The starting design was an 82-residue minibinder with a loop at its N-terminus and two helices, which lay against a largely helical surface of the target, the type IV pilus assembly protein PilZ from Ectothiorhodospiraceae.

Target sequence: MNDASHDNQERRQFFRIDDTLALSWVAVAPNRIGAVMEQLRREEDLGVAAEETFAALSRRAEKLRRVQEPEIRALFELVEQRLEMLADRMLHWDRRNTRADLQQVNLSAGGVAFRTVQPVLVGECMVIRLGLLEMRRTVFAGGRVVRSQEDAPGQWWVAVAFQHIREEDQQKVLQYTLHKQSLQIKAQQKQGE

Starting binder: MSSRKRSRDDDEDDDEAVKRLSNQVFHDDIIWGLQVILYILKDFSDSRDSSDSDDSDSDYDEEIKEIADDLKELLKIFRMMV

The two are predicted to dock like this:
């Protein structure tokens, strides 16, 4: 197909890296990509807002724990203790979810390839959430499966071309891939020592 | 290529259901913990009101109210993460 060859040539204009990062995905109908991406982004924004509010609350409680009035200090020692328990629970939850999503990928600003146990067909659409762990950034990309190959029993290597991604998110992916490539070059130079 | 093997596995459905339940339990635990803190603050404020007026209570009463309002905002946020 001429369109498939053209899309592959355009994707080859972006640098590709092999990396371990957090990746999750959901299959969507093509006309639902935008709506699903906005829903997932809103949920991510709520999580960020919760973390920021929690941090501000903890700082305020810590200040009040240091006042000289004994009843107020005792109150906010208790409040801070309870907030720390919740913060620890949230941290363990976040680490568990990130670890569950960790996988080896091949990534570029134009697409991603990854392994899955769910068979997907060429032409199917999905929304992908990428955790760029070293940048501490999350990116959402909608795309179409351009290759799906069973390369082990019950496992598929799947390549997705991004077709619906905010320009700012695509720039984050580009910056991330260039950063990782630079680190790989520096590591090769140190091996020569 | 058109005859790709498709694995229909009830274990995949069970794993997704377990993940949804686990998310629900986590969010409920956080909501409950925030509500406990709000109760602690309310109980403290009710105790001070019943013990009659205090000379220096206005500064700390406003700070306690601000923390309670932040907790209510957190509860609102977590309840929207359904």
């Amino acid at each position: 197909m001429n369109d498939a060859s053209h899309d592959n040539q355009e994707r080859r204009q972006f640098f590709r890296i092999d990396d371990t990062l957090a990746l999750s995905w959901v299959a969507v109908a093509p006309n639902r990509i935008g709506a699903v991406m906005e829903q997932l982004r809103r949920e991510e924004d709520l999580g960020v807002a919760a973390e920021e509010t929690f941090a501000a609350l903890s700082r305020r409680a810590e200040k009040l724990r240091r006042v000289q009035e004994p009843e107020i200090r005792a109150l906010f020692e208790l409040v801070e203790q309870r907030l720390e328990m919740l913060a620890d629970r949230m941290l363990h939850w976040d680490r568990r979810n990130t670890r569950a999503d960790l996988q080896q990928v091949n990534l570029s600003a134009g697409g991603v390839a990854f392994r899955t146990v769910q068979p997907v067909l060429v032409g199917e659409c999905m929304v992908i959430r990428l955790g760029l762990l070293e940048m501490r950034r999350t990116v959402f990309a909608g795309g179409r499966v351009v290759r799906s190959q069973e390369d082990a029993p019950g496992q598929w290597w799947v390549a997705v071309a991004f077709q619906h991604i905010r320009e700012e998110d695509q720039q984050k992916v580009l910056q991330y891939t260039l950063h990782k490539q630079s680190l790989q070059i520096k590591a090769q130079q140190k091996q020569g020592e | 290529m058109s005859s790709r093997k498709r694995s229909r596995d009830d274990d995949e459905d069970d794993d997704e259901a377990v993940k949804r339940l686990s998310n629900q339990v986590f969010h409920d635990d956080i909501i409950w913990g925030l509500q406990v803190i709000l109760y602690i603050l309310k109980d403290f404020s009710d105790s001070r009101d019943s013990s009659d007026s205090d000379d220096s209570d206005s500064d700390y009463d406003e700070e306690i109210k601000e923390i309670a309002d932040d907790l209510k905002e957190l509860l609102k946020i977590f309840r929207m993460m359904v």

Every structure and outcome here was computed, so each verdict reflects a predicted interface and not a measurement.

The binder's first helix laid F26, I30, L34, I37, L41 and F44 along the target from W93 back to E71. Its second helix ran from Y60 to M81 and covered the target from the V67 loop back to L46, with the binder's E63, E66 and D70 gathered around target R60. Each trial edited the incumbent, meaning the best design so far.

Trial 1 made K5→R and L71→M, and the variant was predicted to bind far more weakly than the starting design. Position 5, in the loop, had no stable contact with either side chain. On the second helix, L71 had rested on target L57, and methionine kept that contact while also reaching L83. The contacts do not explain the loss, though a flexible methionine may fill that space less well than leucine.

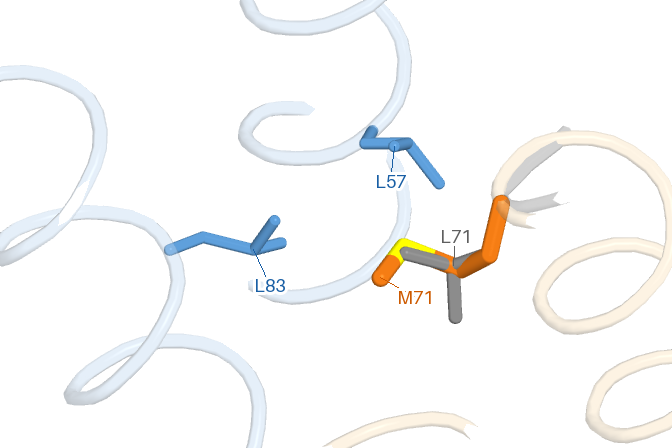
The L71→M edit, with the old side chain in gray, the new one in orange, and target L57 and L83 in blue. These views use one predicted model apiece and draw its polar contacts as dashes; the text counts only contacts that most of the models share.

Trial 2 paired I30→V with I64→Y, and in the model this variant bound much worse. Binder I30 had packed against target R89 and M90, and I64 against target F76, but the edited binder could not be placed reliably. Valine may have left a gap, or tyrosine may have crowded the nonpolar space beside F76; the two cannot be told apart here.

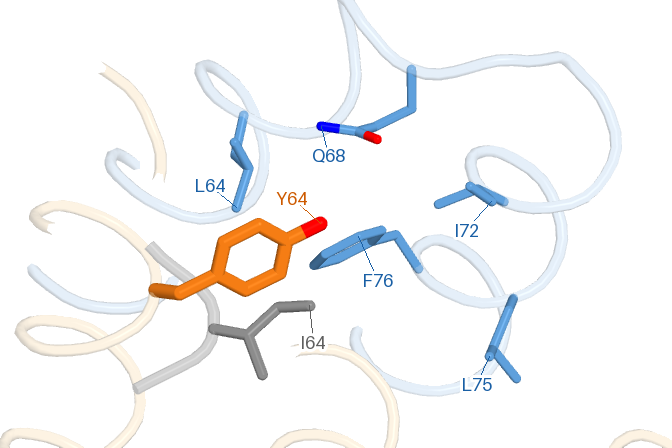
I64→Y among target L64, Q68, I72, L75 and F76.

Given R6→M and D29→E in trial 3, the binder was expected to bind about as before. Methionine gave up the loop's hydrogen bond to the backbone of target P119. On the first helix, the longer glutamate turned a packing contact with target R89 into a salt bridge, and binder I30 picked up target L86. Either these changes offset one another or none mattered much, and the starting design stayed.

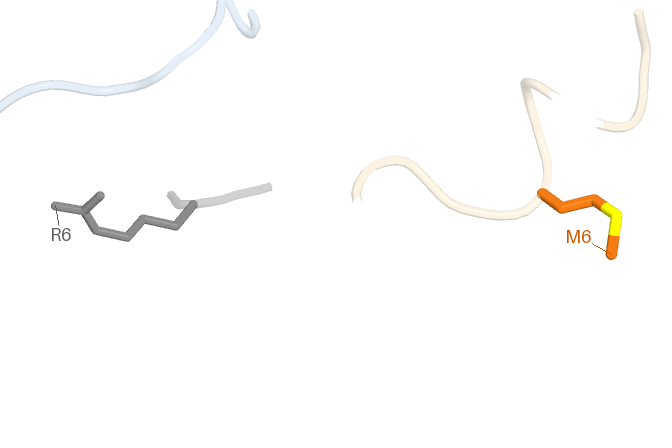
R6→M, with the old binder laid onto the new pose and no target residue near enough to draw.

For S22→A with D57→N, in trial 4, the computed result was a gain in binding. On the first helix, S22 had hydrogen-bonded to target R96, whereas alanine settled against W93. On the second, D57 had made no lasting contact, and asparagine only grazed target E69. Alanine favors a helix and suits an indole face, while the amide removes a negative charge near an acidic patch, so either could have helped. Both edits were carried forward.

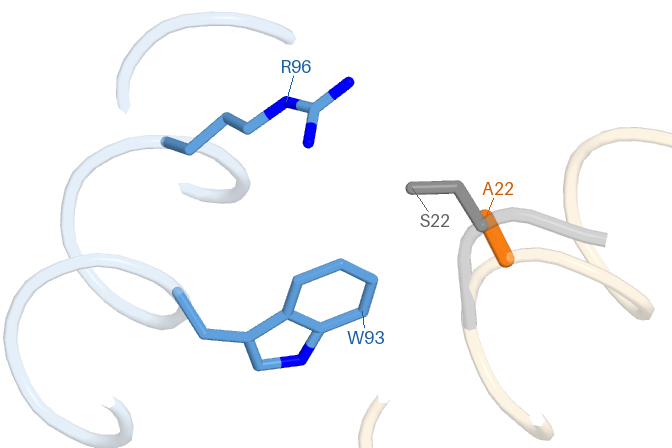
S22→A beside target W93 and R96.

Trial 5 put I37→E and Y60→L into the new incumbent, and they were expected to weaken the complex severely. I37 had sat among target V79, R82 and L83, and Y60 had covered target V67, E69 and I72. No dependable pose emerged afterward. Burying a carboxylate between valine and leucine would be costly even with an arginine nearby, although losing the broad tyrosine ring may also have hurt.

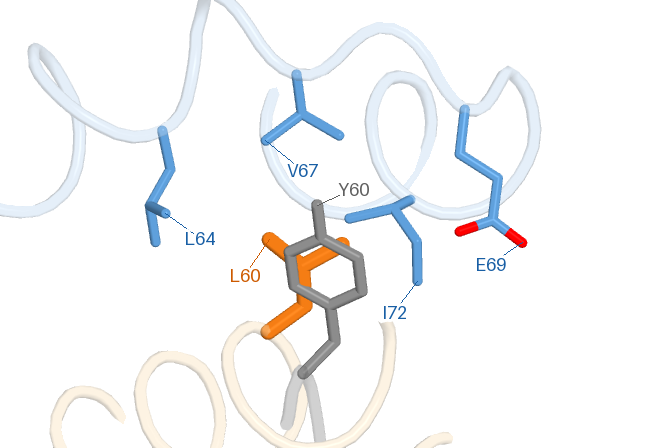
Y60→L with target L64, V67, E69 and I72.

The variant in trial 6, I37→V with E63→A, was predicted to show weaker binding than the incumbent. Valine held on to target V79 and R82 but no longer reached L83. Alanine still touched target L64, as the glutamate had, and binder Y60 gained a hydrogen bond to target E69. The loss could reflect thinner packing at position 37, less negative charge near target R60, or both.

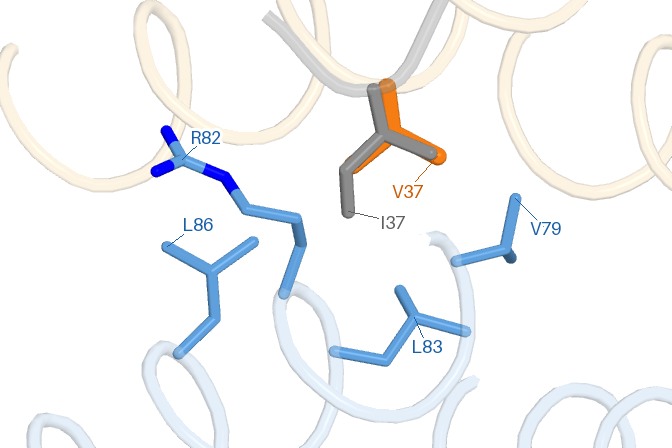
I37→V with target V79, R82, L83 and L86.

Trial 7 combined L41→Y and D70→H, and the variant bound far worse as modelled. L41 had nestled against target L75 and F76, and D70 had formed a salt bridge with target R60. The new complex was too uncertain to read contacts from. Tyrosine may be too large and polar for the leucine's place, and histidine cannot supply the aspartate's negative charge.

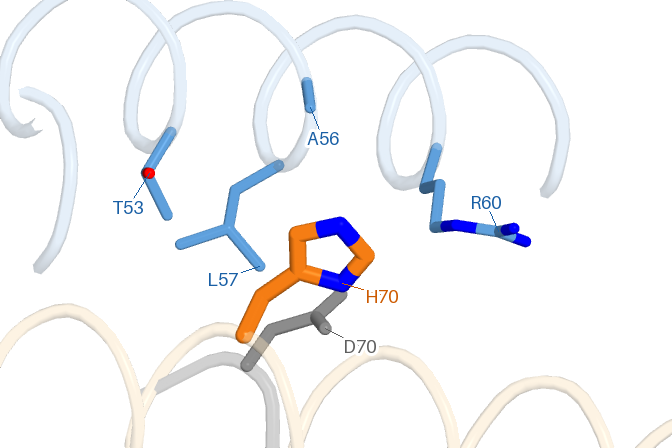
D70→H near target T53, A56, L57 and R60.

With I40→V and L41→F in trial 8, the binder was predicted to hold the target much less well. These neighbors on the first helix had covered target L78 and the L75 and F76 pair, respectively, and the variant found no convincing pose. Both aromatic replacements at position 41 had now accompanied large losses, which suggests limited room there, although neither was tried alone.

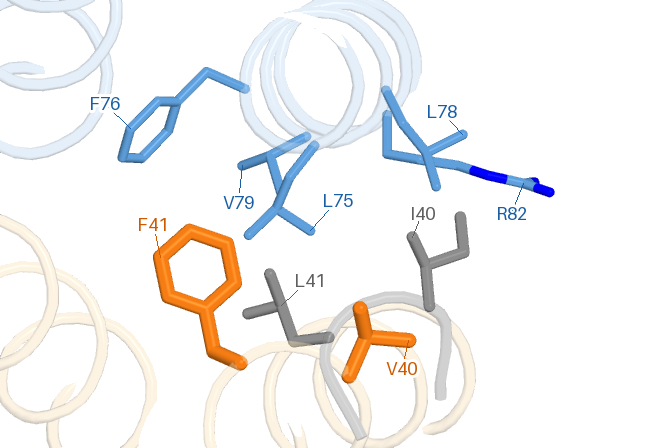
L41→F and I40→V with target L75, F76, L78, V79 and R82.

Trial 9 examined E66→K with L74→V, and the predicted result was a large loss of binding. The salt bridge from E66 to target R60 disappeared, leaving a lysine that only brushed the like-charged arginine. L74 had spanned target A50, T53 and F54, while the shorter valine reached only T53. Binder E63 paired with R60 instead and binder L41 gained target V79, but these adjustments apparently could not compensate.

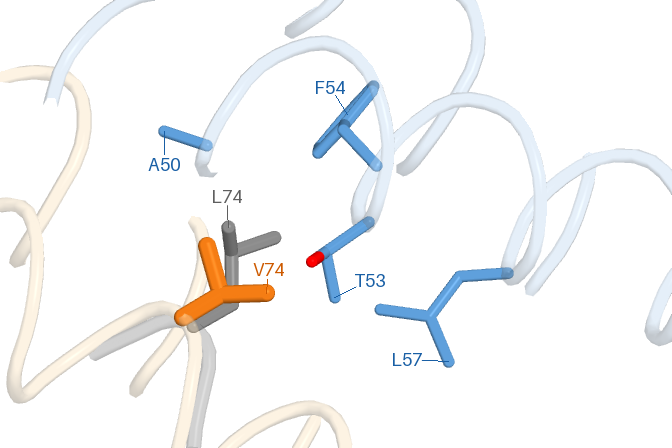
L74→V facing target A50, T53, F54 and L57.

In trial 10, E12→D and E63→T were expected to weaken the complex. Position 12 made no steady contact before or after. Threonine at 63 kept the contact with target L64 and added packing against R60, so no lost contact accounts for the result. Both replacements of E63 removed a charge near R60 and came with losses, hinting that the acid was useful even though it formed no salt bridge in the incumbent.

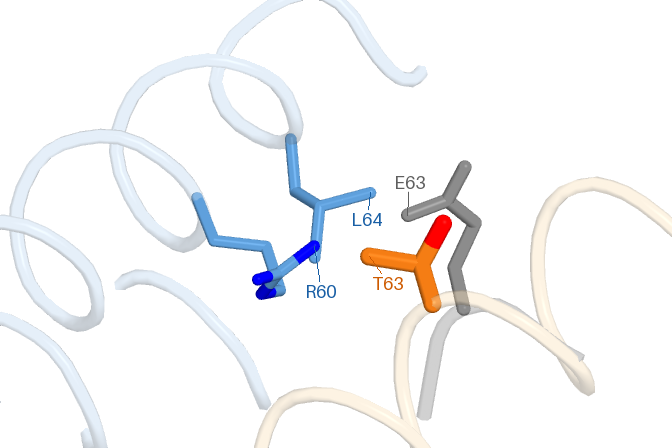
E63→T beside target R60 and L64.

Trial 11 made E12→M and D70→E, with predicted binding on par with the incumbent. Position 12 again stayed out of the interface. Glutamate at 70 preserved the salt bridge to target R60 and also leaned on L57, while binder E63 paired with R60 and binder F78 met target F54. These extra contacts brought no clear benefit, and the edits were not kept.

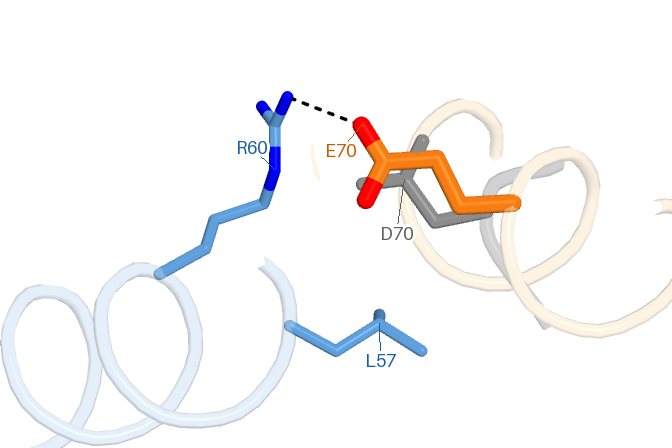
D70→E with target L57 and R60.

The L34→A and E73→D variant of trial 12 bound much worse in the calculation. L34, midway along the first helix, had packed against target L86, which alanine scarcely reached. Neither acid at 73 engaged the target. Farther away, binder F26 lost target M90 and binder L74 lost target F54. A cavity at 34 may have loosened both helices, though aspartate is also a poorer helix former than glutamate.

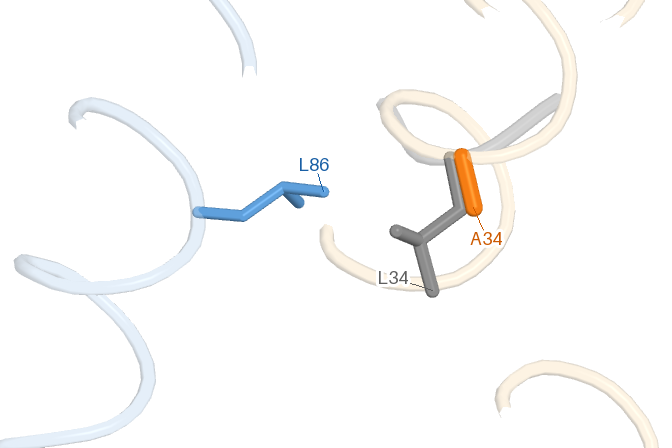
L34→A and target L86, with the old binder laid onto the new pose.

Given L34→V and I77→F in trial 13, the binder was expected to bind far worse. L34 had covered target L86, and I77 had fitted against target L46, A49 and A50; the variant's position on the target was left unresolved. A second shortening at 34 fits a need for leucine's reach, but a rigid phenyl ring might equally have sat badly on the two alanines.

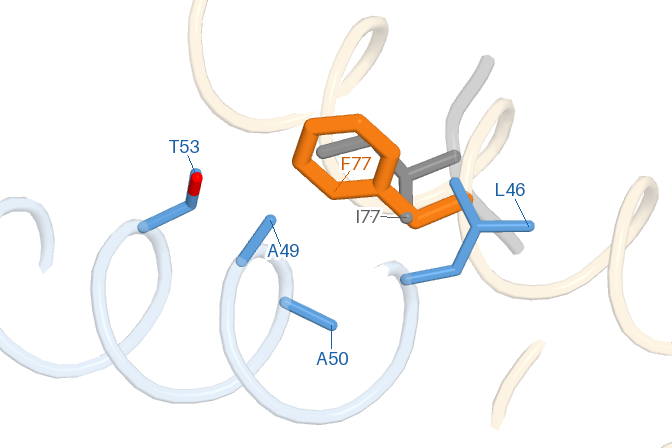
I77→F with target L46, A49, A50 and T53.

For E12→D with F44→E, in trial 14, the computed outcome was a steep drop in binding. E12 had no regular partner, whereas F44 had lain across target E71, I72 and L75 at the end of the first helix. There was no trustworthy new pose to inspect. The likelier cause was at 44, where the edit removed a hydrophobic ring and put an acid next to the target's own E71.

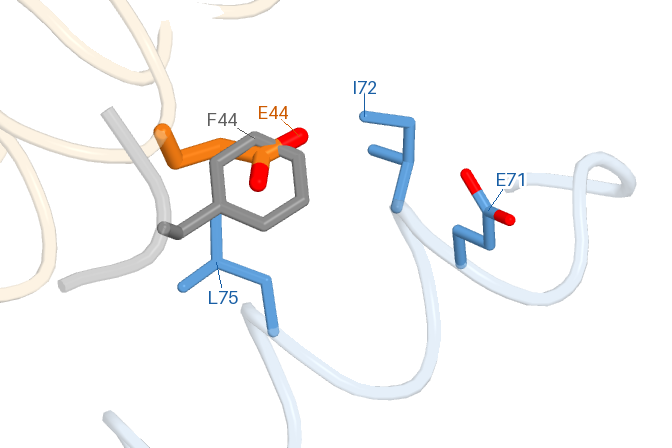
F44→E beside target E71, I72 and L75.

Trial 15 introduced R8→Y and I30→Q, which were expected to weaken the complex greatly. R8, in the loop, had no persistent contact, while I30 had packed against target R89 and M90. Again the model could not settle the binder. Together with the earlier valine, this suggests that position 30 needs both bulk and a nonpolar surface, with the caution that each substitution had a companion edit.

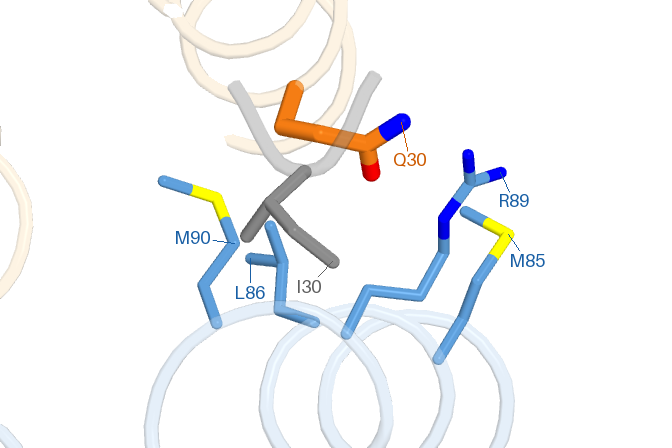
I30→Q among target M85, L86, R89 and M90.

Trial 16 made D70→L and E73→L, and the variant was predicted to bind more strongly than the incumbent. Position 70 traded its salt bridge with target R60 for packing against A56 and L57. Position 73, previously unengaged, now rested on target T53, and binder N57 gained a hydrogen bond to target E71. The leucines plausibly widened the second helix's hydrophobic face while binder E66 still answered the charge on R60. Their separate contributions are unknown, and both were carried forward.

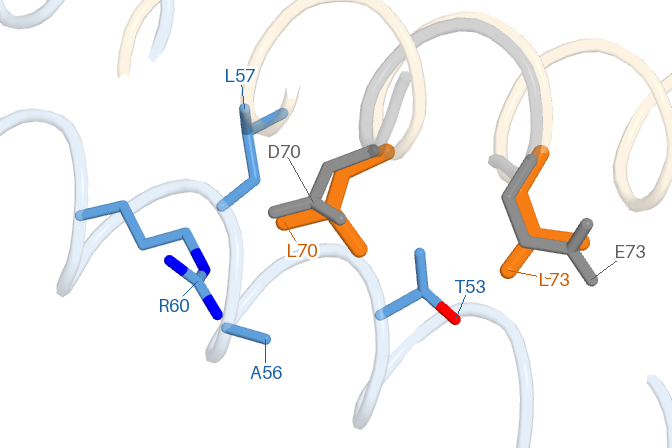
D70→L and E73→L with target T53, A56, L57 and R60.

Trial 17 added K19→R and I67→F, and in the model this variant bound about as well as the incumbent. Arginine formed a salt bridge with target D101, where lysine had had no partner. I67 had touched target L57, R60, L64 and F76; phenylalanine let go of L64 and added A61 and V79. Binder R48 and L74 gained target E71 and L57, respectively, but binder I30, L41 and L73 lost target R89, F76 and T53. The ring seemed to be accommodated by redistributing the packing, and neither edit was kept.

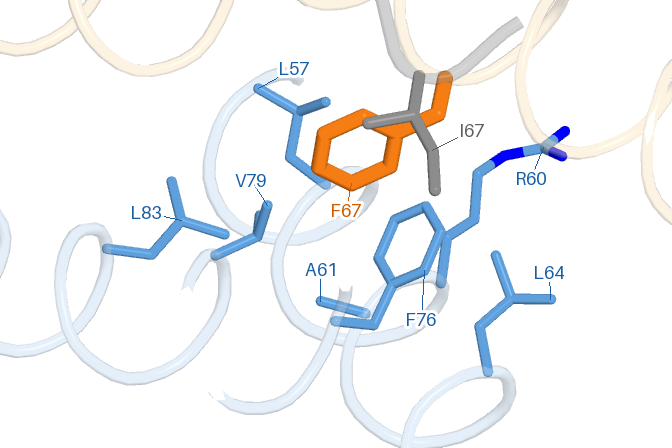
I67→F among target L57, R60, A61, L64, F76, V79 and L83.

The best design was therefore that of trial 16, carrying S22→A, D57→N, D70→L and E73→L. It was predicted to bind far better than the start, and its interface was modelled with confidence.

Final binder: MSSRKRSRDDDEDDDEAVKRLANQVFHDDIIWGLQVILYILKDFSDSRDSSDSDDSNSDYDEEIKEIADLLKLLLKIFRMMV

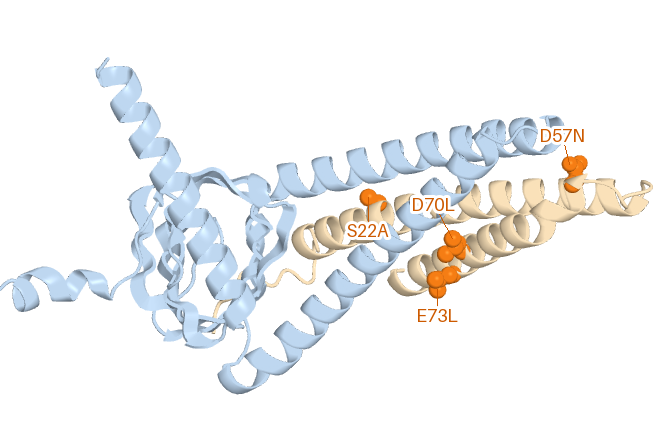
The whole final complex, with the target in pale blue, the binder in pale orange, and the side chains that differ from the start as orange spheres.

For this target, the predictions favored a long, closely fitted hydrophobic face spread over two helices. On the binder's first helix, that meant full-sized aliphatic side chains at I30, L34, I37 and L41, flanked by the aromatic F26 and F44, along the target's L75 to W93 stretch. On the second, it meant keeping Y60 by the target's loop and aliphatic residues at 64, 71, 74 and 77, with room for isoleucine or phenylalanine at 67, and extending the face with leucines at 70 and 73 over target T53, A56 and L57. Around the rim, they favored acids at binder 63 and 66 near target R60, either acid at 29 by target R89, and alanine at 22 together with a neutral amide at 57.

Because the edits came in pairs, these preferences for single positions remain inferences. The changes the predictions argued against were shortening the central aliphatic residues, putting polar or charged groups at binder 30, 37 or 44, introducing aromatic rings at 41 or 64, and placing a positive charge opposite target R60.